Student: The target is an HTH-type transcriptional regulator from Bacillota, possibly just one domain of it.

Target sequence: MEEKVAQQIGDRVRQLRIKKGISLEGFASKSHISKLTLMKIEKGEGNPTLSVVWKIANGLGVPVASLLMVEEGIELSRKNQSLELASSDKQFIVEPMFQKNHYELYRGYLKPGAIYQSDPHPQGVLECVTVMTNELIVRIGDEAYHLLEHDGIRFNGDKIHLYENPTEELTVLHFVITYEGW

Starting minibinder: GLSEEELKRARKIIKKTVKEVKEKYPGKSLLEKFYIAVDRLVPEFMKDGLMAIEFMQLLKEIKKALRE

A model of the two together, with the target as the first chain:
Amino acid sequence: MEEKVAQQIGDRVRQLRIKKGISLEGFASKSHISKLTLMKIEKGEGNPTLSVVWKIANGLGVPVASLLMVEEGIELSRKNQSLELASSDKQFIVEPMFQKNHYELYRGYLKPGAIYQSDPHPQGVLECVTVMTNELIVRIGDEAYHLLEHDGIRFNGDKIHLYENPTEELTVLHFVITYEGW
Amino acid sequence: GLSEEELKRARKIIKKTVKEVKEKYPGKSLLEKFYIAVDRLVPEFMKDGLMAIEFMQLLKEIKKALRE
Repeated sequence: MEEKVAQQIGDRVRQLRIKKGISLEGFASKSHISKLTLMKIEKGEGNPTLSVVWKIANGLGVPVASLLMVEEGIELSRKNQSLELASSDKQFIVEPMFQKNHYELYRGYLKPGAIYQSDPHPQGVLECVTVMTNELIVRIGDEAYHLLEHDGIRFNGDKIHLYENPTEELTVLHFVITYEGW
Repeated sequence: GLSEEELKRARKIIKKTVKEVKEKYPGKSLLEKFYIAVDRLVPEFMKDGLMAIEFMQLLKEIKKALRE
């Protein structure tokens, strides 16, 4: 169990360092951790303190949570097993399906005639929406995109966007929010 | 791992921090709030000398508090 966790942290650290093109020597300098300690951590050897992991995250320029969250393998999400989240006017109900380091997946229920305005996400966030049932209008800036059942749209979530159900029926959608730089 | 006493104390700290995050950032997604909460909680538990694996045992408590 401890070995599995240490290996997962080490693999993640190594992946991010290589992706960013940082040598092990350069990483030691940026993180203020000895090269030997970093080598052991990347190989899954050792049991780093939270302070060491914090220094590693700063040296890589990533959130510390991205190093500490471990994938749990197969995970099922079943309807009605998650807590529902509601917009302030309760016209948009959201069921979380998966909330992982790099993405969030939701099922949304948009009541007839409802309009939901989403606040902008941080720069580099992508949002994908698919219509499972009925219709959806997505408004981004000055543009409106009318989606029919099974249509999808992908856009940069760093802009204000609106979901509108222009019909007399419930709209069901799935949406994914992804975070660049994890 | 963490003792029962350490877990009880940790849960109190987590609930307080998560409450503050929810109040300060009502419009952020659950994942965004989770990252903010972790960024605030790591320094608190660094003072206690926690190992990374011990803090990772608390991640599910953080997620649970955010969903409540």

Tutor: All structures and outcomes here are computed, and none has been checked by experiment.

Student: The first step combines E32K, D39S and R67L. In binder helix 2, Glu32 packs against target Pro122 and Tyr179, and Asp39 grazes target Trp54 and Val64. In helix 3, Arg67 hydrogen-bonds to target Gln99. How is the predicted favourability of binding affected?

Tutor: It goes down, so the starting design remains our template, the best so far. The binder sits differently, and none of the new side chains keeps a steady contact. Leucine cannot replace arginine's hydrogen bond, but any of the three substitutions could be responsible.

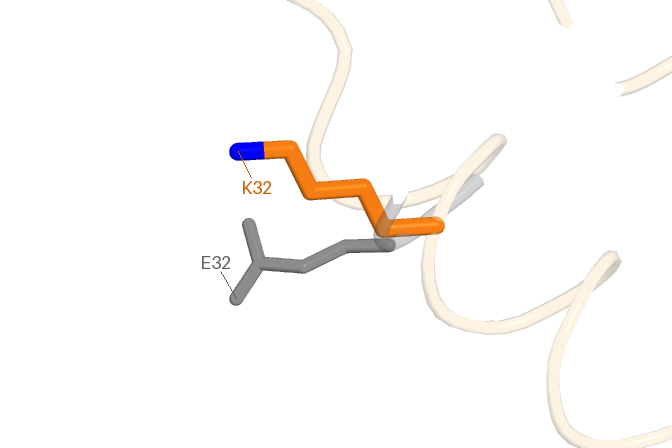
E32K with the old binder laid onto the new pose, old side chain gray and new orange; target residues would be blue, but none is close enough. The close-ups each come from a single predicted structure, whose polar contacts are dashed; only those that persist from model to model count as bonds in the text.

Student: Next come G27L, L31A and E32N. The binder's loop residue Gly27 brushes target Asp119. Leu31, beside Glu32 in helix 2, packs on target Lys100, Glu104 and Tyr179, and its backbone hydrogen-bonds to Glu104. Are these predicted to weaken binding?

Tutor: Yes, and the template stays. Leu27 reaches target Tyr116 and Asn32 hydrogen-bonds to target Glu104, but Ala31 only skims target Gln99, and binder Met56 loses target Val70. The lost packing may outweigh the gains, though no single substitution is isolated.

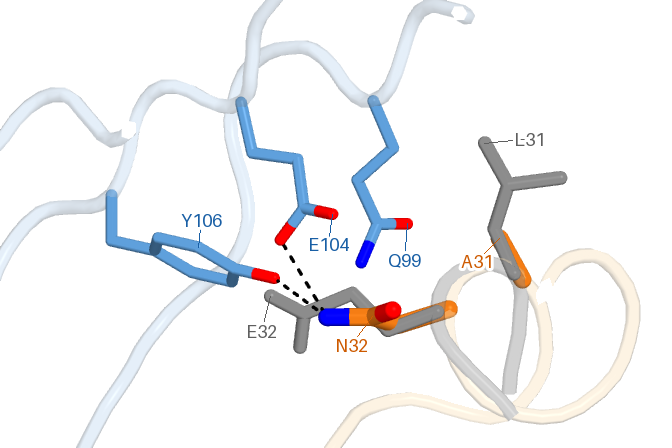
L31A and E32N near target Gln99, Glu104 and Tyr106, with the old binder laid onto the new pose.

Student: Ile53, in the binder loop before helix 3, packs on target Glu2 and Val5. True or false: I53V would outperform the template in predicted binding.

Tutor: False, the two would roughly tie, so we keep isoleucine. Valine touches the same residues, suggesting that the extra carbon adds little.

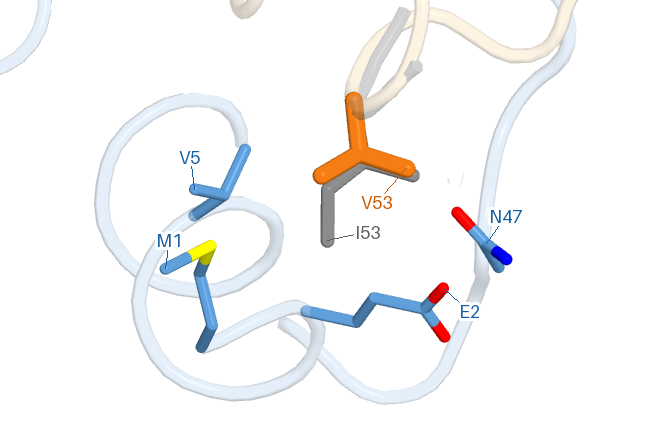
I53V beside target Met1, Glu2, Val5 and Asn47.

Student: Consider L30Q, M46L and F55Q. In binder helix 2, Leu30 contacts target Leu85 and Gln99, and Met46 contacts target Leu50, Ser51 and Trp54. In helix 3, Phe55 rests on target Leu50 and Leu68. Would these be expected to be worth keeping?

Tutor: No, predicted binding declines sharply, and the binder cannot be placed reliably. Polar glutamine facing two leucines is a plausible cause, but the other substitutions may contribute.

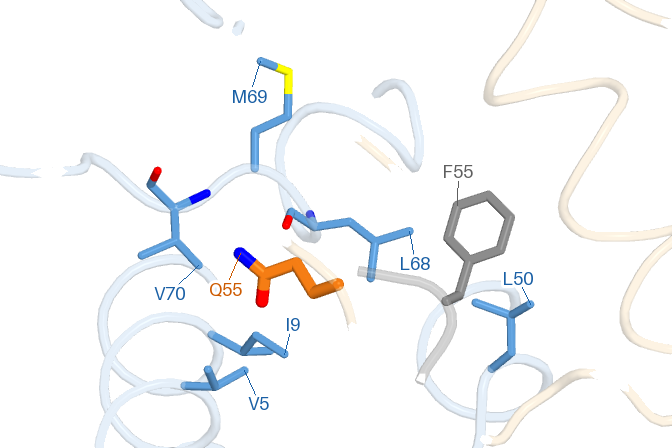
F55Q near target Ile9, Leu50 and Leu68, with the variant laid onto the earlier pose.

Student: Now L31N, M51D, A52E and F55L. Besides Leu31 and Phe55, this changes two binder loop residues: Met51 packs on target Asn47 and Thr49, while Ala52 touches target Pro48 and shares a backbone hydrogen bond with it. What happens to predicted favourability?

Tutor: It drops steeply, leaving no trustworthy pose, so these are discarded. Adjacent negative charges may be costly to bury, and leucine offers less surface than phenylalanine, but the effects cannot be separated.

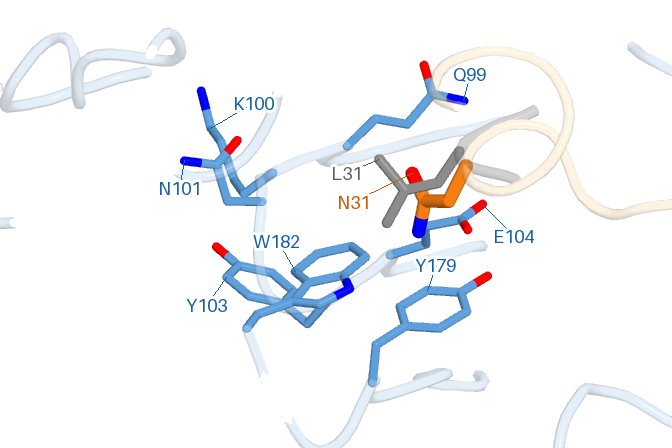
L31N near target Lys100, Glu104 and Tyr179, with the variant laid onto the earlier pose.

Student: Another step pairs L31A and F55Y with M56Q. Met56, in binder helix 3, packs on target Val5, Ile9, Leu68 and Val70. Does the trio weaken modelled binding?

Tutor: No, binding looks about the same, and the template stands. Ala31 touches target Glu104, Tyr55 keeps both target leucines, and Gln56 touches target Val5 and hydrogen-bonds to the Leu68 backbone. Binder Asp39 gains hydrogen bonds to the backbone of target Val64 and Ala65, perhaps offsetting lost packing. So alanine at 31 can be tolerated.

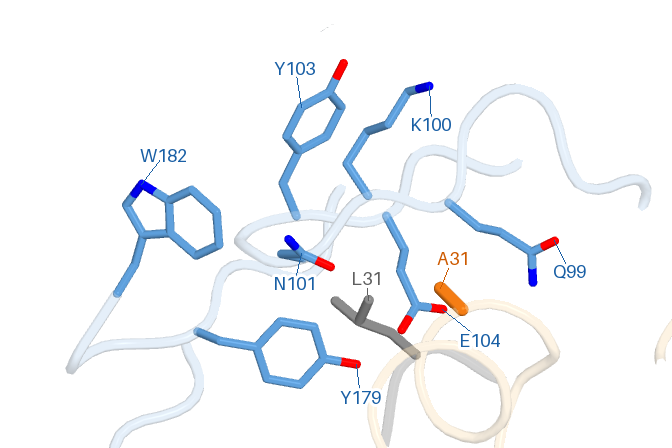
L31A beside target Lys100, Glu104 and Tyr179.

Student: Take E32D, D39S, V42P and I53L. The position we haven't met is Val42, in binder helix 2, which packs on target Leu50, Trp54 and Val64. True or false: this variant is predicted to outperform the template.

Tutor: False, it would underperform badly, with no dependable pose. Proline lacks the backbone NH that a helix needs, so V42P is the natural suspect, though it is never tried alone.

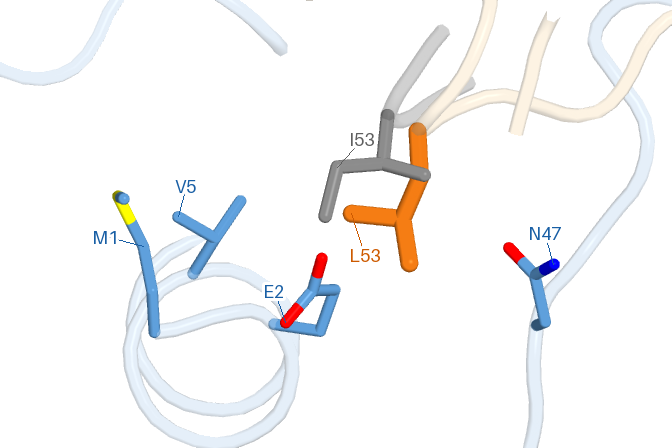
I53L beside target Met1, Glu2, Val5 and Asn47.

Student: What about M56I alone, where binder methionine spans target Val5, Ile9, Leu68 and Val70? Would the predictions make it worth keeping?

Tutor: Yes, predicted binding improves, and this becomes the template. Ile56 keeps only target Leu68 and Val70, but hydrogen bonds appear elsewhere: the binder's Leu30 backbone to target Tyr106, Glu32 to target His121, and Tyr35 to target Asn101. The stiffer, branched side chain may seat the binder better; its own contacts don't explain the gain.

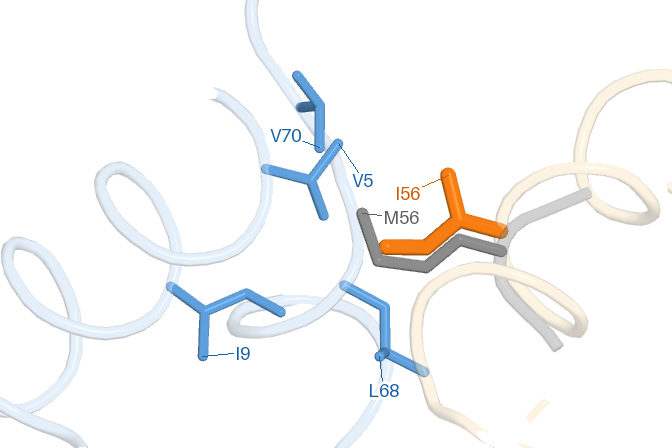
M56I among target Val5, Ile9, Leu68 and Val70.

Student: Next are G27Q, S29N, F34I and P43D. In the binder loop, Gly27 lies near target Asp119, and Ser29 hydrogen-bonds to target Glu104 and Tyr179. In helix 2, Phe34 packs on target Ala65 and Met69, and Pro43 on target Trp54. How does computed favourability respond?

Tutor: It is essentially unaffected, so none is adopted. The pose shifts: Asn29 packs on target Tyr179, Ile34 keeps target Met69, and Gln27 and Asp43 make only glancing contact. Ser29's hydrogen bonds seem dispensable, or else are compensated.

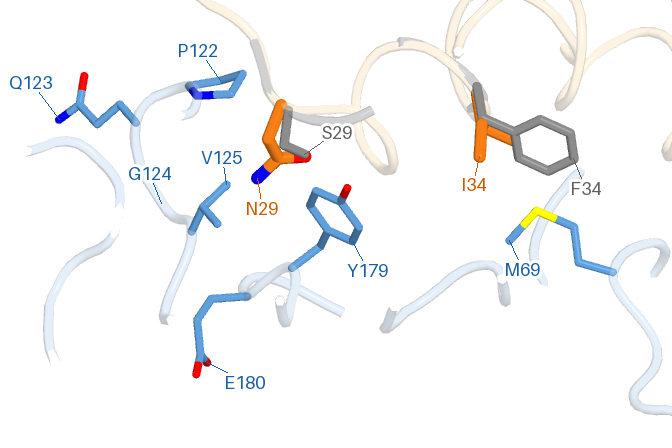
S29N and F34I near target Met69, Pro122 and Tyr179, with the old binder laid onto the new pose.

Student: Then Y35K, D39E, A52L and I53M. Tyr35, in binder helix 2, covers target Pro63, Ala65, Ser66, Met69 and Trp182 and hydrogen-bonds to Asn101. Binder Asp39 skims target Trp54, Pro63 and Val64. In the binder loop, Ala52 meets target Pro48, and Ile53 meets target Met1, Glu2 and Val5. Is binding predicted to weaken?

Tutor: No, it strengthens, and all four enter the template. Glu39 hydrogen-bonds to the backbone of target Val64 and Ala65, where a helix's first turn typically offers free NH groups to a carboxylate. Leu52 adds packing on target Ile9 and Val53, and the backbones of Leu52 and Met53 bond to target Asn47. These gains may outweigh Lys35 keeping only target Ala65 and Met69, and binder Ser29 losing its hydrogen bonds. The credit belongs to the group.

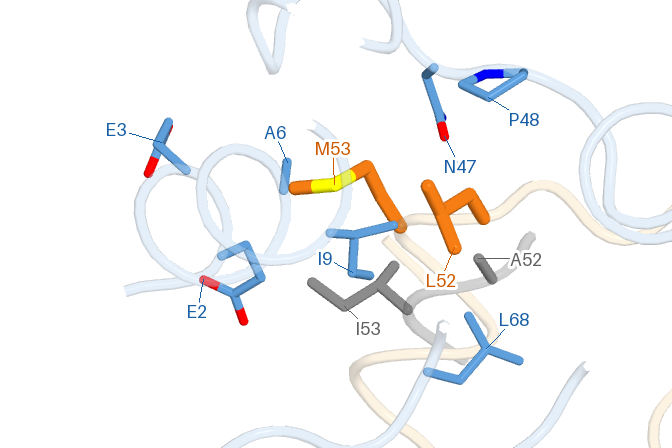
A52L and I53M near target Glu2, Ile9, Asn47 and Pro48.

Student: Now G1S, L52Q and I56L. Binder Gly1 has no steady contact, Leu52 has those just described, and Ile56 now packs on target Val5 and Ile9. True or false: the variant would beat the template in predicted binding.

Tutor: True, and it becomes the template. Ser1 stays free, Gln52 merely brushes target Thr49 and Ser51, and Leu56 touches target Val5. But the pose shifts: binder Val38 gains target Val64, Phe45 gains target Leu50, and Met51 pairs its backbone with that leucine, while binder Met46 loses it. This reseating may explain the gain better than the new side chains' own contacts.

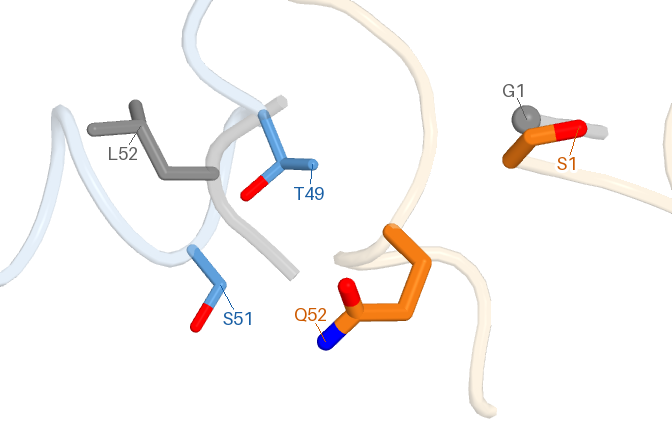
L52Q and G1S, with target Thr49 and Ser51 drawn and the old binder laid onto the new pose.

Student: Consider K33W, M46W and F55Y. In binder helix 2, Lys33 has no steady partner and Met46 touches target Trp54. Binder Phe55 now nestles among target Ile9, Leu50, Val53, Val64 and Leu68. Would these be expected to be worth adopting?

Tutor: No, predicted binding declines. Trp33 finds no partner, Trp46 still touches target Trp54, and Tyr55 loses target Leu50 and Val64 as the pose shifts. A hydroxyl may suit this hydrophobic pocket poorly, but F55Y was tolerated in an earlier combination, so the pose or the tryptophans may matter.

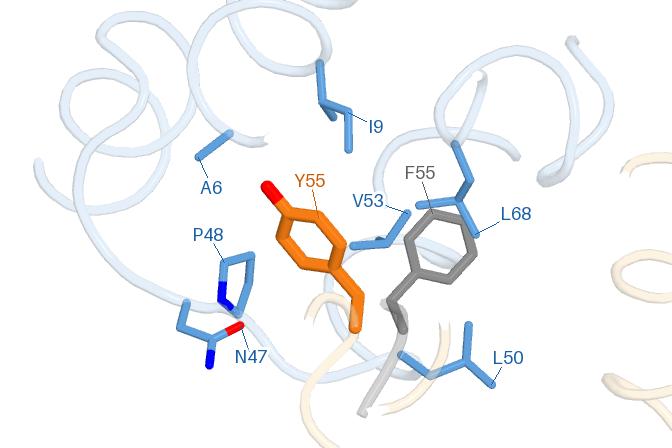
F55Y among target Ile9, Pro48, Leu50, Val53 and Leu68.

Student: Q52L restores leucine in the binder loop, where glutamine brushes target Thr49 and Ser51. How is predicted favourability affected?

Tutor: It hardly moves, so Gln52 stays. Leu52 regains target Ile9, Asn47, Pro48 and Val53, but the pose shifts and the contacts recently gained by binder Val38, Phe45 and Met51 disappear. The two arrangements seem comparable, which points to I56L as the likelier source of the earlier gain, since position 1 makes no steady contact.

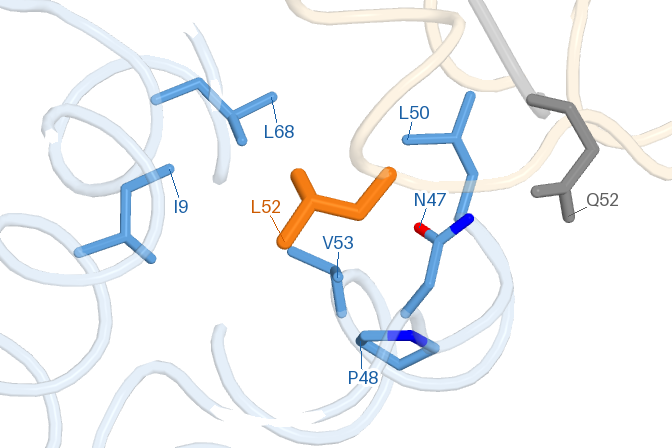
Q52L near target Ile9, Asn47, Pro48 and Val53, with the old binder laid onto the new pose.

Student: Val38, in binder helix 2, packs on target Val64, Ala65 and Leu68. Does V38I weaken computed binding?

Tutor: No, it looks unaffected, and valine stays. The pose shifts and Ile38 keeps only target Val64, so the extra bulk seems tolerated without helping.

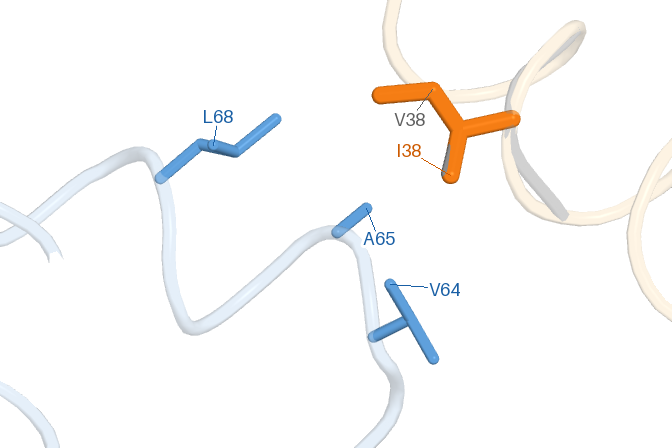
V38I beside target Val64, Ala65 and Leu68, with the old binder laid onto the new pose.

Student: Arg9, in binder helix 1, makes no steady target contact. True or false: R9K is predicted to outperform the template.

Tutor: False, they would tie, and arginine stays. Lysine preserves the charge and likewise has no partner.

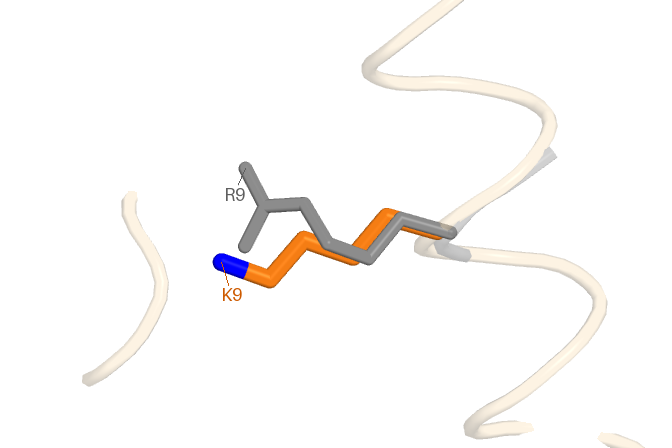
R9K, with no target residue close enough to draw.

Student: Lys28, in the binder loop before helix 2, also lacks a steady partner. Would K28R be expected to be worth keeping?

Tutor: Not especially; predicted binding barely changes, so it is left out. Arg28 hydrogen-bonds to the backbone of target Pro120 and packs on His121, but such peripheral contacts may hardly beat contact with water.

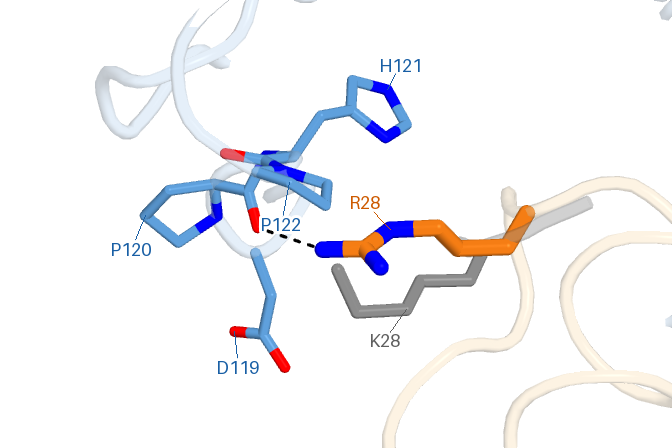
K28R near target Asp119, Pro120, His121 and Pro122.

Student: Leu30, in binder helix 2, no longer holds any target residue steadily. What does L30W do to predicted favourability?

Tutor: It is about the same, and leucine stays. Even the large indole ring finds no lasting contact.

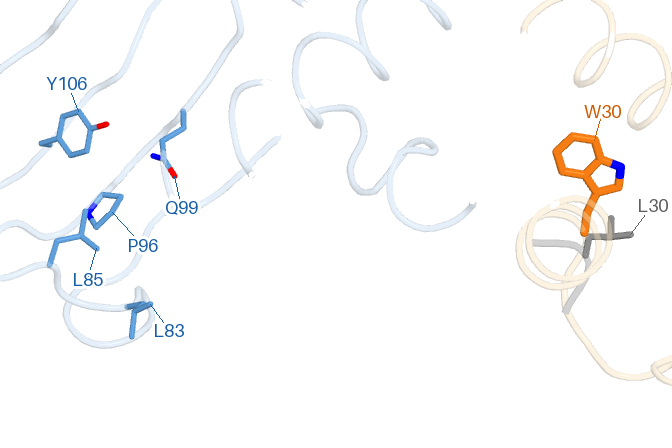
L30W with target Leu85, Pro96, Gln99 and Tyr106.

Student: Leu66, in binder helix 3, has no steady target contact either. Is L66F predicted to weaken binding?

Tutor: No, binding looks unchanged, as does the template. Phe66 also stays out of the interface.

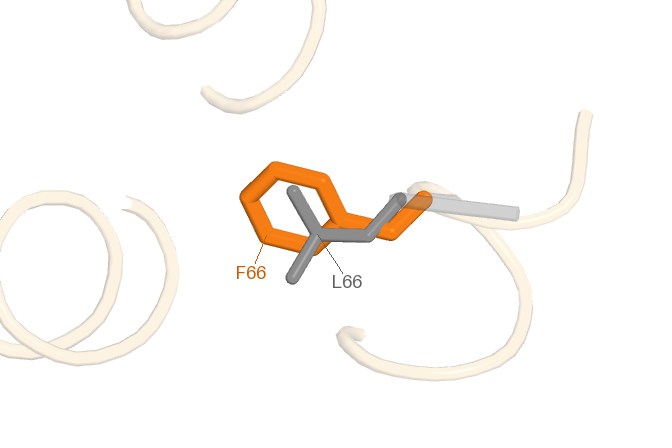
L66F with the old binder laid onto the new pose and no target residue close enough to draw.

Student: Which design is best overall?

Tutor: The one carrying G1S, Y35K, D39E, A52Q, I53M and M56L. It is predicted to bind far better than the start, with a confidently modelled interface.

Final sequence: SLSEEELKRARKIIKKTVKEVKEKYPGKSLLEKFKIAVERLVPEFMKDGLMQMEFLQLLKEIKKALRE

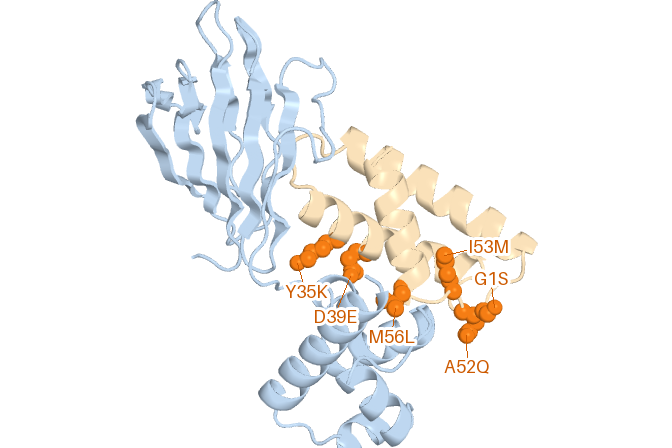
The final complex, target pale blue and binder pale orange, with side chains that differ from the start as orange spheres.

Student: So what does this target want from a binder?

Tutor: The predictions favor hydrophobic coverage of target Leu50, Val64 and Leu68. Binder Phe55 sits at the centre, also reaching target Ile9 and Val53. Around it, the binder supplies aromatic Phe34 and Phe45, compact Val38 and Val42, and Leu58 and Leu59, with Met46 and Met51 on target Trp54. At binder position 56, isoleucine beats methionine, and leucine probably does better still.

They also favor hydrogen bonds to the target's backbone: from Glu39's carboxylate to target Val64 and Ala65, and from the backbones of binder Met51, Met53 and Phe55 to target Pro48, Leu50 and Ser51. Binder Glu54 adds a bond to target Asn47, while position 52 accepts glutamine or leucine.

The predictions argue against proline at binder position 42, acidic residues at 51 and 52, and glutamine or leucine at 55, although each was tried only in combination. Extra bulk at 30, 38 or 66 brings no expected benefit.